Substitutions in a minibinder against a Streptomyces ANTAR domain protein

The starting design is an 81-residue minibinder that lies against a mostly helical surface of its target, an ANTAR domain-containing protein from an unclassified Streptomyces. Every structure and binding effect described here is computed, and none is measured.

Target sequence: MTAEDPDDLTEGCGRTPSVQEGAAAEAARMAEEIRQLREAVASHAAVDQAIGVLVALAHIDPTRGFGMLREVSQRSNTKLRNVAEQIVEWPSTGHLTDPVRRALLGALAAAGRTWTP

Starting binder: SLKLNIDNVRAIAKANGVDDEKEIDEFEKIIKEAEDKLKEEFGDDDDVDYDDKLDFMFDVLEDNGYPADARYEYIAYQLFV

Folding the sequences together gives this model.
């Protein structure tokens, strides 16, 4: 039975390499885009979870929580995602690097000062 | 490749409490300029890590005069995909 059409994957190895090369290049580009989108999703998930932790700890809204993450990242010279990942794990691990811990505790103290009165 | 979600700038700004149309117009202009600079710097080449592109985006926004406050940074972050 020769029901295979010319566009079958096995039929793509014929003497039309520019079409086959174009399809392979497009597939590679799409795979790389998927990888990059997965990284963006993972970064946003960590940051959003960390905002939730800060919202609960400091009694602030999500916008202020994001601002706190940015402040901690800048003051600790640590990438935003890395700060977020540390904060997400902190309740269970008890660990923050020293620069992140100092920056975070400073930011939380400032937020508590405005909350108290 | 990753980019700012320009088609939704106005809607997301309003959802985050930016109600002044002049302020939204100014922010939209800055976001469009930031996307142009991201494309110029990185193009469609994804060798650069997502987090490094994000840091570059924040630097571009700050350098192009949008107000440095948490609301605008958070809106820009939400637009960055």
């Amino acid at each position: 039975m020769t029901a295979e059409d010319p566009d079958d994957l096995t039929e793509g190895c014929g003497r039309t390499p520019s079409v086959q090369e174009g399809a392979a290049a497009e597939a590679a580009r799409m795979a790389e885009e998927i990888r990059q989108l997965r990284e963006a999703v993972a970064s946003h998930a960590a940051v959003d979870q960390a905002i939730g932790v800060l919202v609960a700890l400091a009694h602030i809204d999500p916008t202020r929580g994001f601002g706190m993450l940015r402040e901690v990242s800048q003051r600790s010279n640590t990438k935003l995602r890395n700060v977020a990942e540390q904060i997400v794990e902190w309740p269970s691990t008890g660990h923050l690097t020293d620069p992140v811990r100092r920056a975070l505790l400073g930011a939380l103290a400032a937020a508590g000062r405005t909350w108290t009165p | 490749s990753l980019k700012l979600n320009i088609d939704n700038v106005r809607a997301i700004a309003k959802a985050n409490g930016v109600d002044d149309e002049k302020e939204i117009d100014e922010f939209e202009k800055i976001i469009k300029e930031a996307e142009d600079k991201l494309k110029e710097e990185f193009g469609d080449d994804d060798d650069v890590d997502y987090d490094d592109k994000l840091d570059f985006m924040f630097d571009v926004l700050e350098d192009n005069g949008y107000p440095a406050d948490a609301r605008y940074e958070y809106i820009a972050y939400q637009l960055f995909v």

On the binder's fourth helix, Y74 rests against target I51, P62, T63 and F66, while Y77 lies against target H44, V47 and F66 and hydrogen bonds to H44. Binder E73 forms a salt bridge with target R70. From the third helix, binder Y50 and D51 reach target S43, D52 pairs with target K79, and F58 leans on target F66 and R70. The binder's N-terminus lies along the target helix running from E33 to A40.

Each variant is made from, and compared with, the best design so far, which I call the incumbent. All substitutions are in the binder.

1. Y74V/Y77N is predicted to make the binder far less sticky toward the target. The variant cannot be placed on the target with confidence, so there are no new contacts to read. Valine and asparagine are much smaller than tyrosine and probably leave the hydrophobic patch around target V47, I51 and F66 uncovered, though the pair cannot tell us which loss matters more.

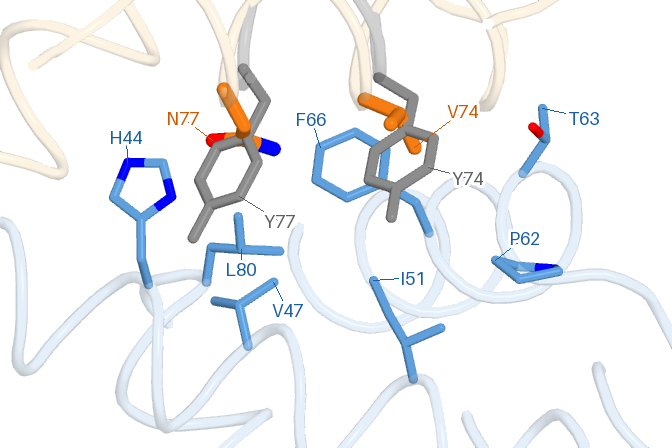
Y74V/Y77N laid onto the earlier pose near target H44, V47, I51 and F66, with old side chains gray, new ones orange and target residues blue. Only one of the repeated predictions is pictured each time, with dashes for its possible hydrogen bonds; the text goes by what most predictions agree on, which may be fewer bonds.

2. Y77A versus the incumbent: the variant is predicted to bind far more weakly. Again no reliable pose emerges, this time from a single substitution. Alanine can neither cover target V47 and F66 nor offer a side-chain hydrogen bond to H44, which suggests that binder Y77 is an anchor.

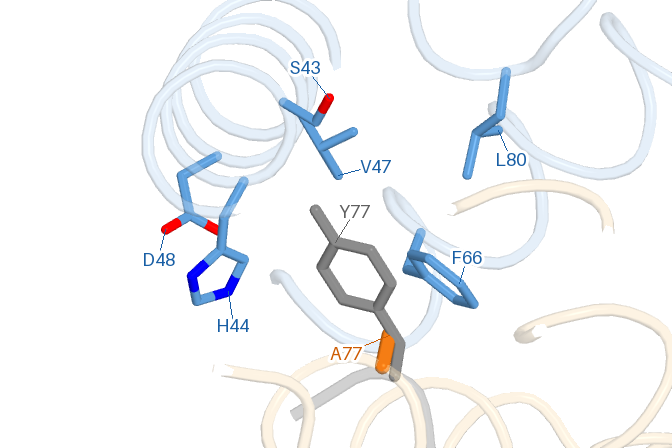
Y77A with target H44, V47, D48 and F66.

3. Modelling places F58I about level with the incumbent. Isoleucine keeps the contact with target R70 but gives up F66. The pose shifts, so that binder L2 leaves target Q36 and L37 while binder D49 and D51 reach target K79 and L80. The aromatic ring at 58 looks dispensable, but with no gain the starting design stays.

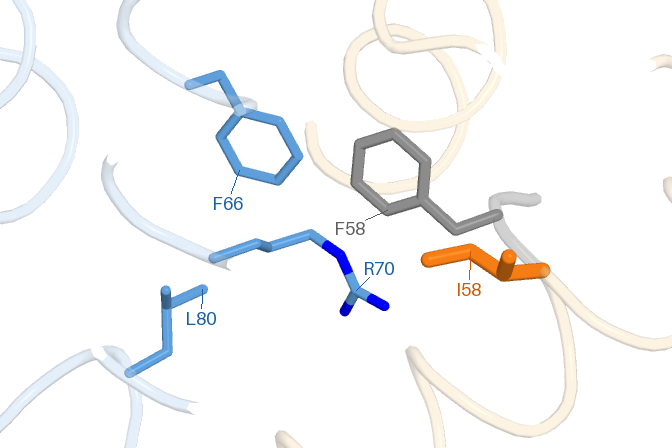
F58I with target F66, R70 and L80.

4. The predicted affinity of Y50F/A70D increases. Binder D70 stays against target T63 and adds a salt bridge to R64, which alanine could not make. F50, lacking the hydroxyl, loses the hydrogen bond to target H44 and only grazes S43. The pose shifts, bringing binder D49 to target K79 and D51 to target L80. The new charge pair is a plausible benefit, but neither substitution is tested alone. Both are carried forward.

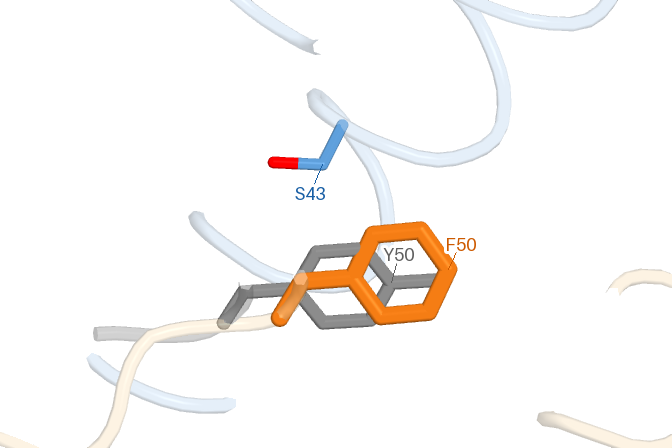
Y50F near target S43, with the old binder laid onto the new pose.

5. In the modelled complex, Y74V/Y77N binds far less favorably than the new incumbent. In that incumbent, binder Y77 hydrogen bonds to target D48 as well as to the side chain and backbone of H44. With both tyrosines replaced, the pose again becomes uncertain. The added salt bridge to target R64 apparently cannot make up for the missing rings.

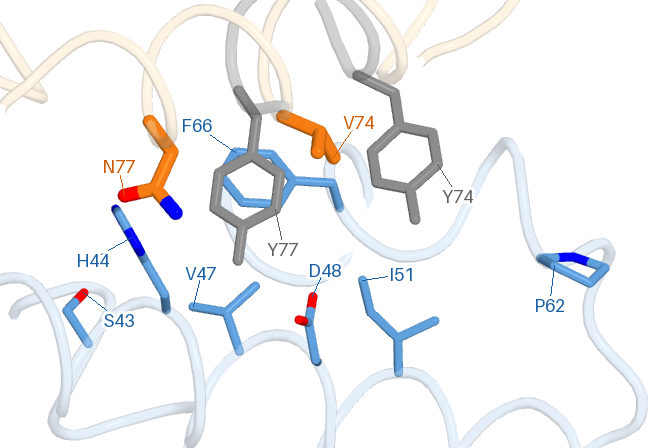
Y74V/Y77N with target H44, V47, D48, I51, P62 and F66.

6. With F58L, the interface is predicted to bind better. Phenylalanine lay against target F66 and R70, whereas leucine only brushes R70. Its neighbors gain contacts: binder F50 with target L80, L54 with target R70, and E73 with target F66. A few others lapse, including binder Y74 with target I51. My inference is that leucine gives the surrounding side chains room to settle. Size cannot be the whole story, since isoleucine brought no gain in the starting design. F58L is kept.

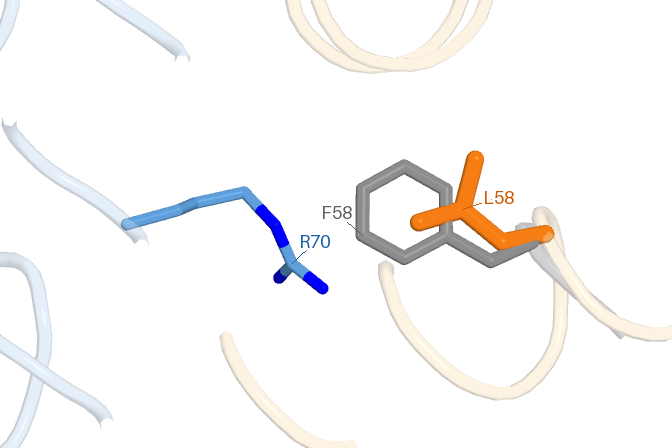
F58L near target R70, with the old binder laid onto the new pose.

7. D70E/Y77N is predicted to leave the binder much less sticky. Binder E70 keeps the salt bridge to target R64 and, like the aspartate, sits near the like charge of target E71. N77 retains only target F66, losing H44, V47 and D48. The pose shifts, and the backbone of binder F80 lets go of target H44. Given Y77A, the missing tyrosine is the likelier cause.

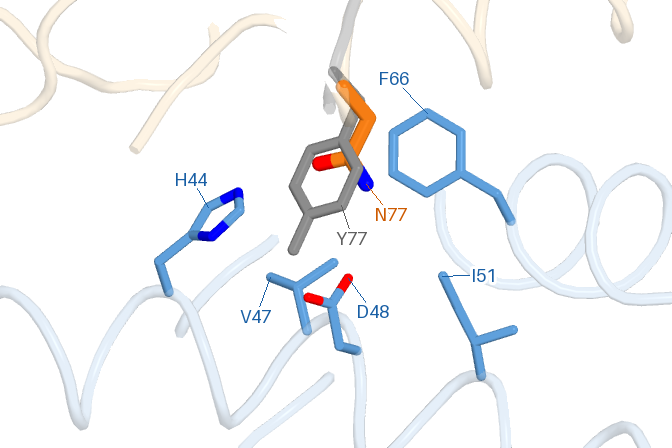
Y77N among target H44, V47, D48 and F66, with the old binder laid onto the new pose.

8. Set against the incumbent, A15V/D51E is predicted to bind far more weakly. Binder position 15, in the first helix, has no steady target contact either way. E51 still touches target K79 and hydrogen bonds to the backbone of L80, although binder D49 loses its packing with target K79, and F50 with target L80. These modest changes do not explain so large a drop. The longer acid may displace its neighbors, or valine may strain the fold.

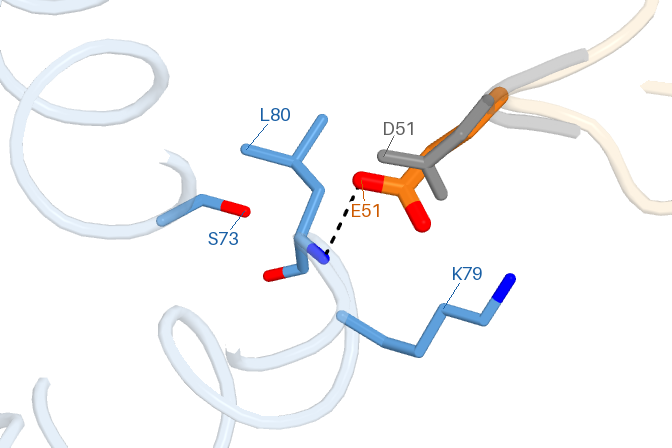
D51E near target S73, K79 and L80, with the old binder laid onto the new pose.

9. The calculations put D55N/Y77W far below the incumbent. Neutral N55 reduces a salt bridge with target R70 to a hydrogen bond. W77 covers target H44, V47, F66 and L80 but lacks the tyrosine's hydrogen bonds. Binder D51 now pairs with target R70 and loses its bond to the L80 backbone, while binder D49 leaves target K79. Either substitution could be behind this rearrangement.

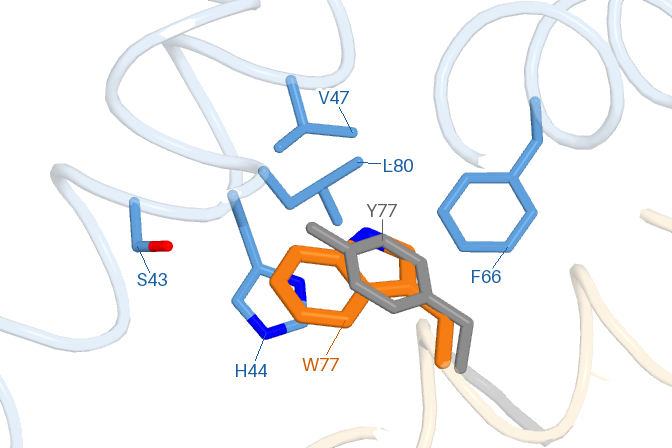
Y77W among target S43, H44, V47, F66 and L80, with the old binder laid onto the new pose.

10. For E73Q/F80N, computed affinity goes up. Binder Q73 stays against target F66 and hydrogen bonds to R70 in place of the salt bridge. N80 makes the same backbone hydrogen bond to target H44 that F80 did. Elsewhere, binder K3 pairs with target E33 and S1 meets target Q36. A neutral amide may suit a spot between an aromatic ring and an arginine already paired with binder D55, but the credit cannot be divided. Both substitutions join the incumbent.

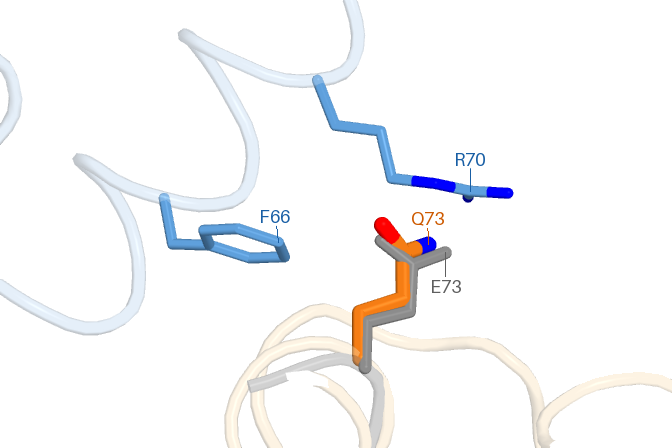
E73Q near target F66 and R70, with the old binder laid onto the new pose.

11. When modelled on the target, Q73Y binds less favorably than the incumbent. The tyrosine lies against target R70 but has neither the glutamine's hydrogen bond to it nor the contact with F66. Binder D55 also loses its salt bridge to that arginine. The ring probably disrupts the polar contacts around target R70.

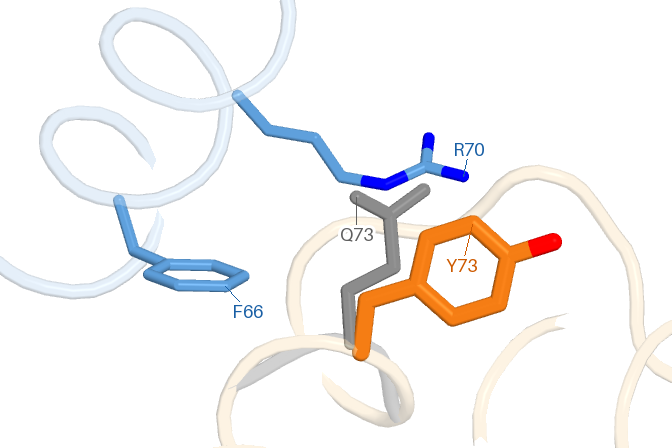
Q73Y with target F66 and R70.

12. The D51F interface is predicted to bind far worse. Aspartate sat against target K79 and L80 and hydrogen bonded to the L80 backbone, which a phenyl ring cannot do. F51 lies against target S43, V47 and R81 instead, the pose shifts, and binder D49 and K3 lose their salt bridges to target K79 and E33. A short polar side chain seems to help hold this end of the binder in place.

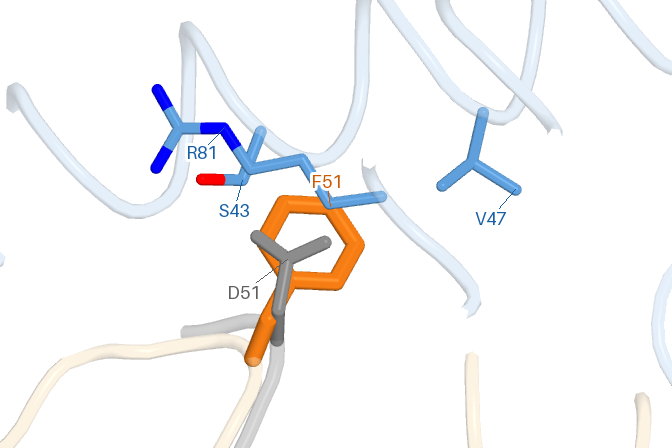
D51F near target S43, V47 and R81, with the old binder laid onto the new pose.

13. Q73M/N80M makes the binder less sticky in the prediction. M73 touches target F66 and R70 but gives up the hydrogen bond, while M80 preserves the backbone bond to target H44. Binder D49 and D51 both lose packing against target K79. As with Q73Y, losing the polar partner for target R70 is a reasonable suspect, though N80M may contribute.

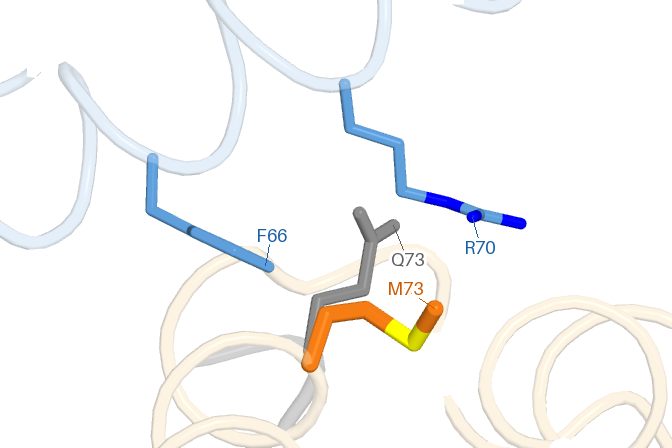
Q73M with target F66 and R70.

14. R71Q/Y77W and the incumbent are predicted to bind about equally. Binder position 71 only skims target T63, before and after. W77 spreads over target S43, H44, V47, F66 and L80 and keeps a hydrogen bond to H44, but loses those to D48 and the H44 backbone. Broader packing may offset the lost bonds, which turns some suspicion toward D55N in variant 9, although the background differs. The incumbent stays.

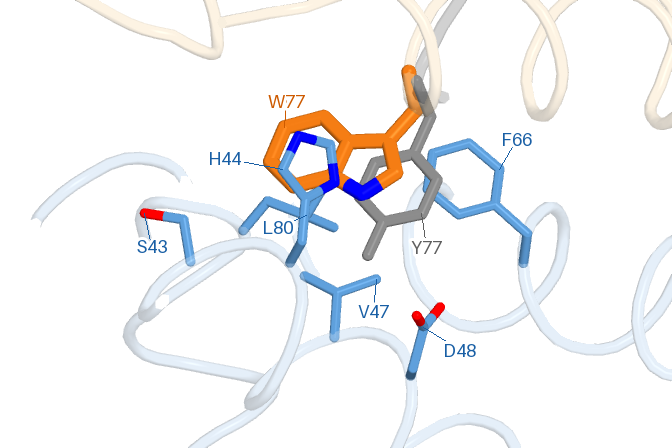
Y77W with target S43, H44, V47, D48, F66 and L80.

15. Q73M/Y77W is computed to fall far below the incumbent. M73 touches only target F66, and W77 lies against target H44, V47, D48 and F66 with no hydrogen bond. Binder D49 and D51 again lose packing against target K79. Tryptophan may be tolerable only while the nearby polar contacts hold, including its own to target H44.

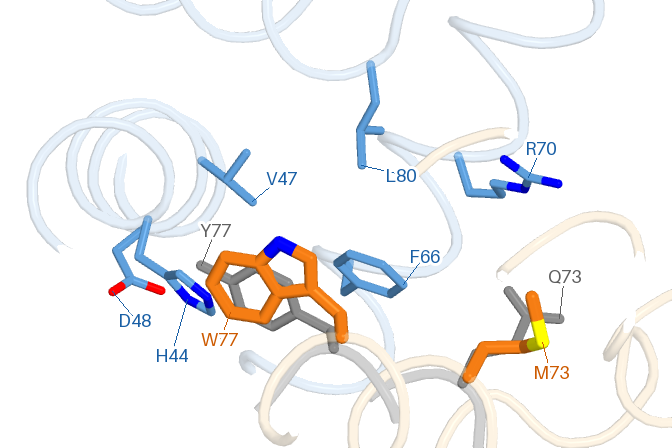
Q73M/Y77W with target H44, V47, D48, F66 and R70.

16. With V48L, predicted affinity decreases. This binder loop position makes no steady target contact as either residue, so direct contacts do not explain the result. The adjacent D49 loses packing against target K79, and leucine may act indirectly by altering the loop's shape.

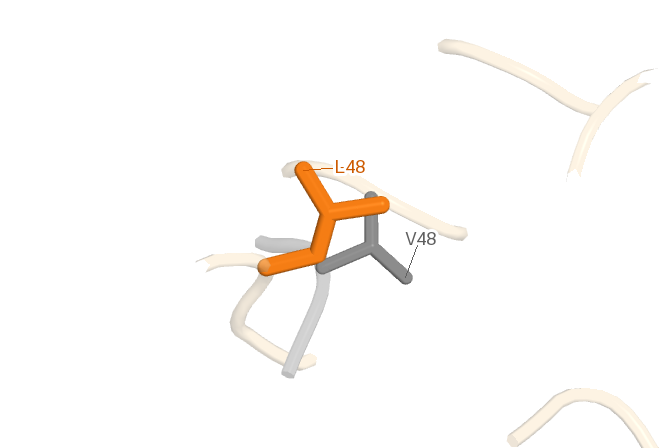
V48L, with no target residue close enough to be drawn.

17. The modelled L54Q/L58I variant binds less favorably than the incumbent. Binder L54 lightly touched target F66, R70 and L80, and L58 grazed R70. Now Q54 rests against target F66 and I58 against R70, but binder D70 loses packing with target T63 and R64. A polar amide may be a poor match for these largely hydrophobic surroundings, or β-branched isoleucine may fit the helix less well than leucine.

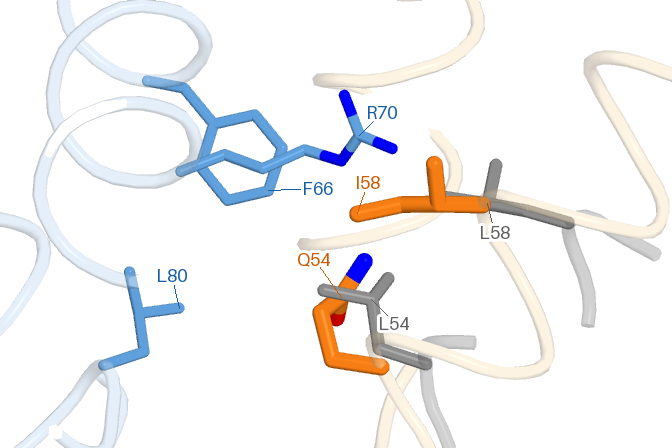
L54Q/L58I with target F66, R70 and L80.

18. For M57V/Y77W, the interface is predicted to bind about the same. Binder position 57 has no steady target contact before or after. W77 repeats the arrangement of variant 14, covering target S43, H44, V47, F66 and L80 and hydrogen bonding to H44. This supports tryptophan as a workable alternative with no evident advantage, and the incumbent stands.

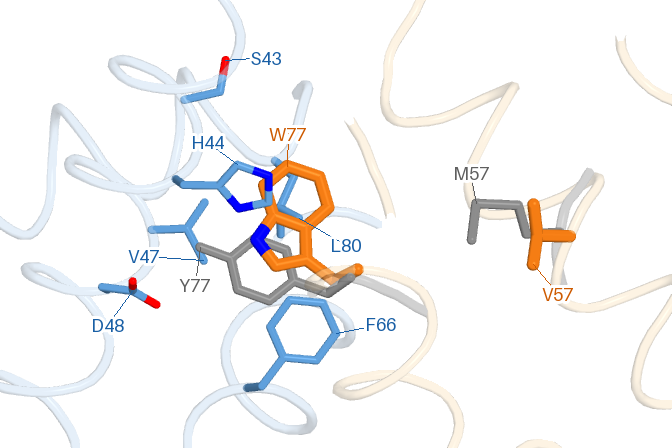
M57V/Y77W with target S43, H44, V47, F66 and L80.

19. L54D/Y77R is expected to make the binder far less sticky. R77 hydrogen bonds to target S43 and H44 and lies along V47, F66 and L80, while D54 keeps only a faint touch on target L80. The pose shifts, and binder D49 and D51 lose packing against target K79. Despite the arginine's contacts, putting charges beside this hydrophobic patch is probably costly, and either one could be responsible.

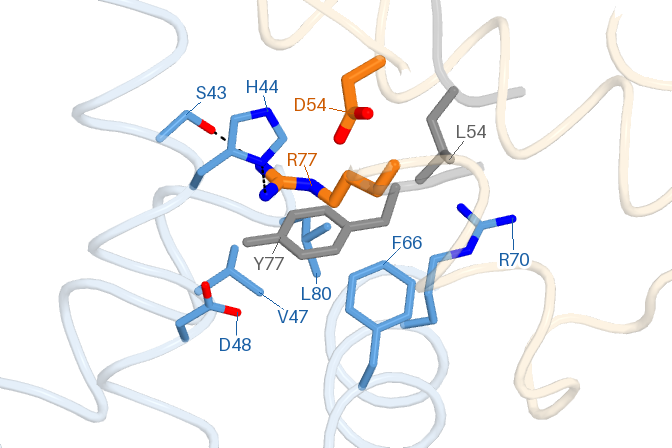
L54D/Y77R with target S43, H44, V47, F66, R70 and L80.

The best design overall is variant 10, which carries Y50F/F58L/A70D/E73Q/F80N. It is predicted to bind far better than the start, with a confidently modelled interface.

Final binder: SLKLNIDNVRAIAKANGVDDEKEIDEFEKIIKEAEDKLKEEFGDDDDVDFDDKLDFMLDVLEDNGYPADDRYQYIAYQLNV

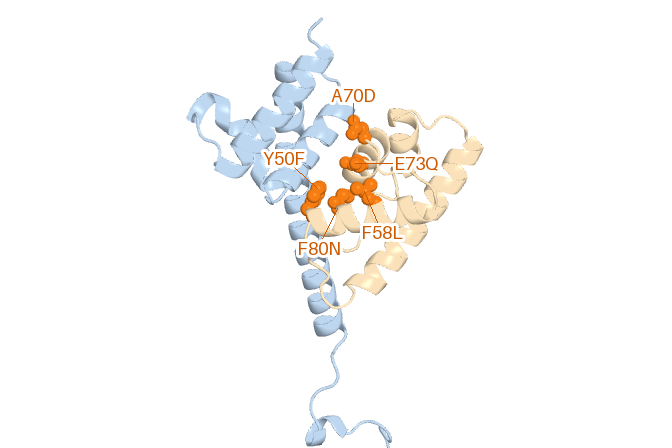
The whole final complex, with the target pale blue, the binder pale orange and side chains that differ from the start as orange spheres.

The predictions favor an aromatic core on the binder's fourth helix. Position 77 has the clearest evidence: it wants a large ring that covers target V47 and F66 and hydrogen bonds to H44. Tyrosine also reaches target D48, and tryptophan at best matches it. Binder Y74 covers target P62, T63 and F66 and is worth keeping, though it is never changed alone. Beside this core, the models prefer leucine to phenylalanine at binder 58, and the best design keeps L54 and places F50 against target S43 and H44.

Around the rim, the favored design answers the target's basic residues with acids: binder D47 with target R35, D49 with K79, D55 with R70 and D70 with R64. Binder 51 does best as aspartate, bonded to the backbone of target L80, and binder 73 as glutamine, bonded to target R70. Binder N80 holds target H44 through its backbone, so that contact needs no particular side chain.

The predictions argue against alanine at binder 77, a phenyl ring at 51, tyrosine at 73 and leucine at 48, even though that last position makes no steady contact with the target. On the weaker evidence of paired substitutions, they also discourage asparagine or arginine at 77, methionine at 73, polar residues at 54 and removing the charge at 55.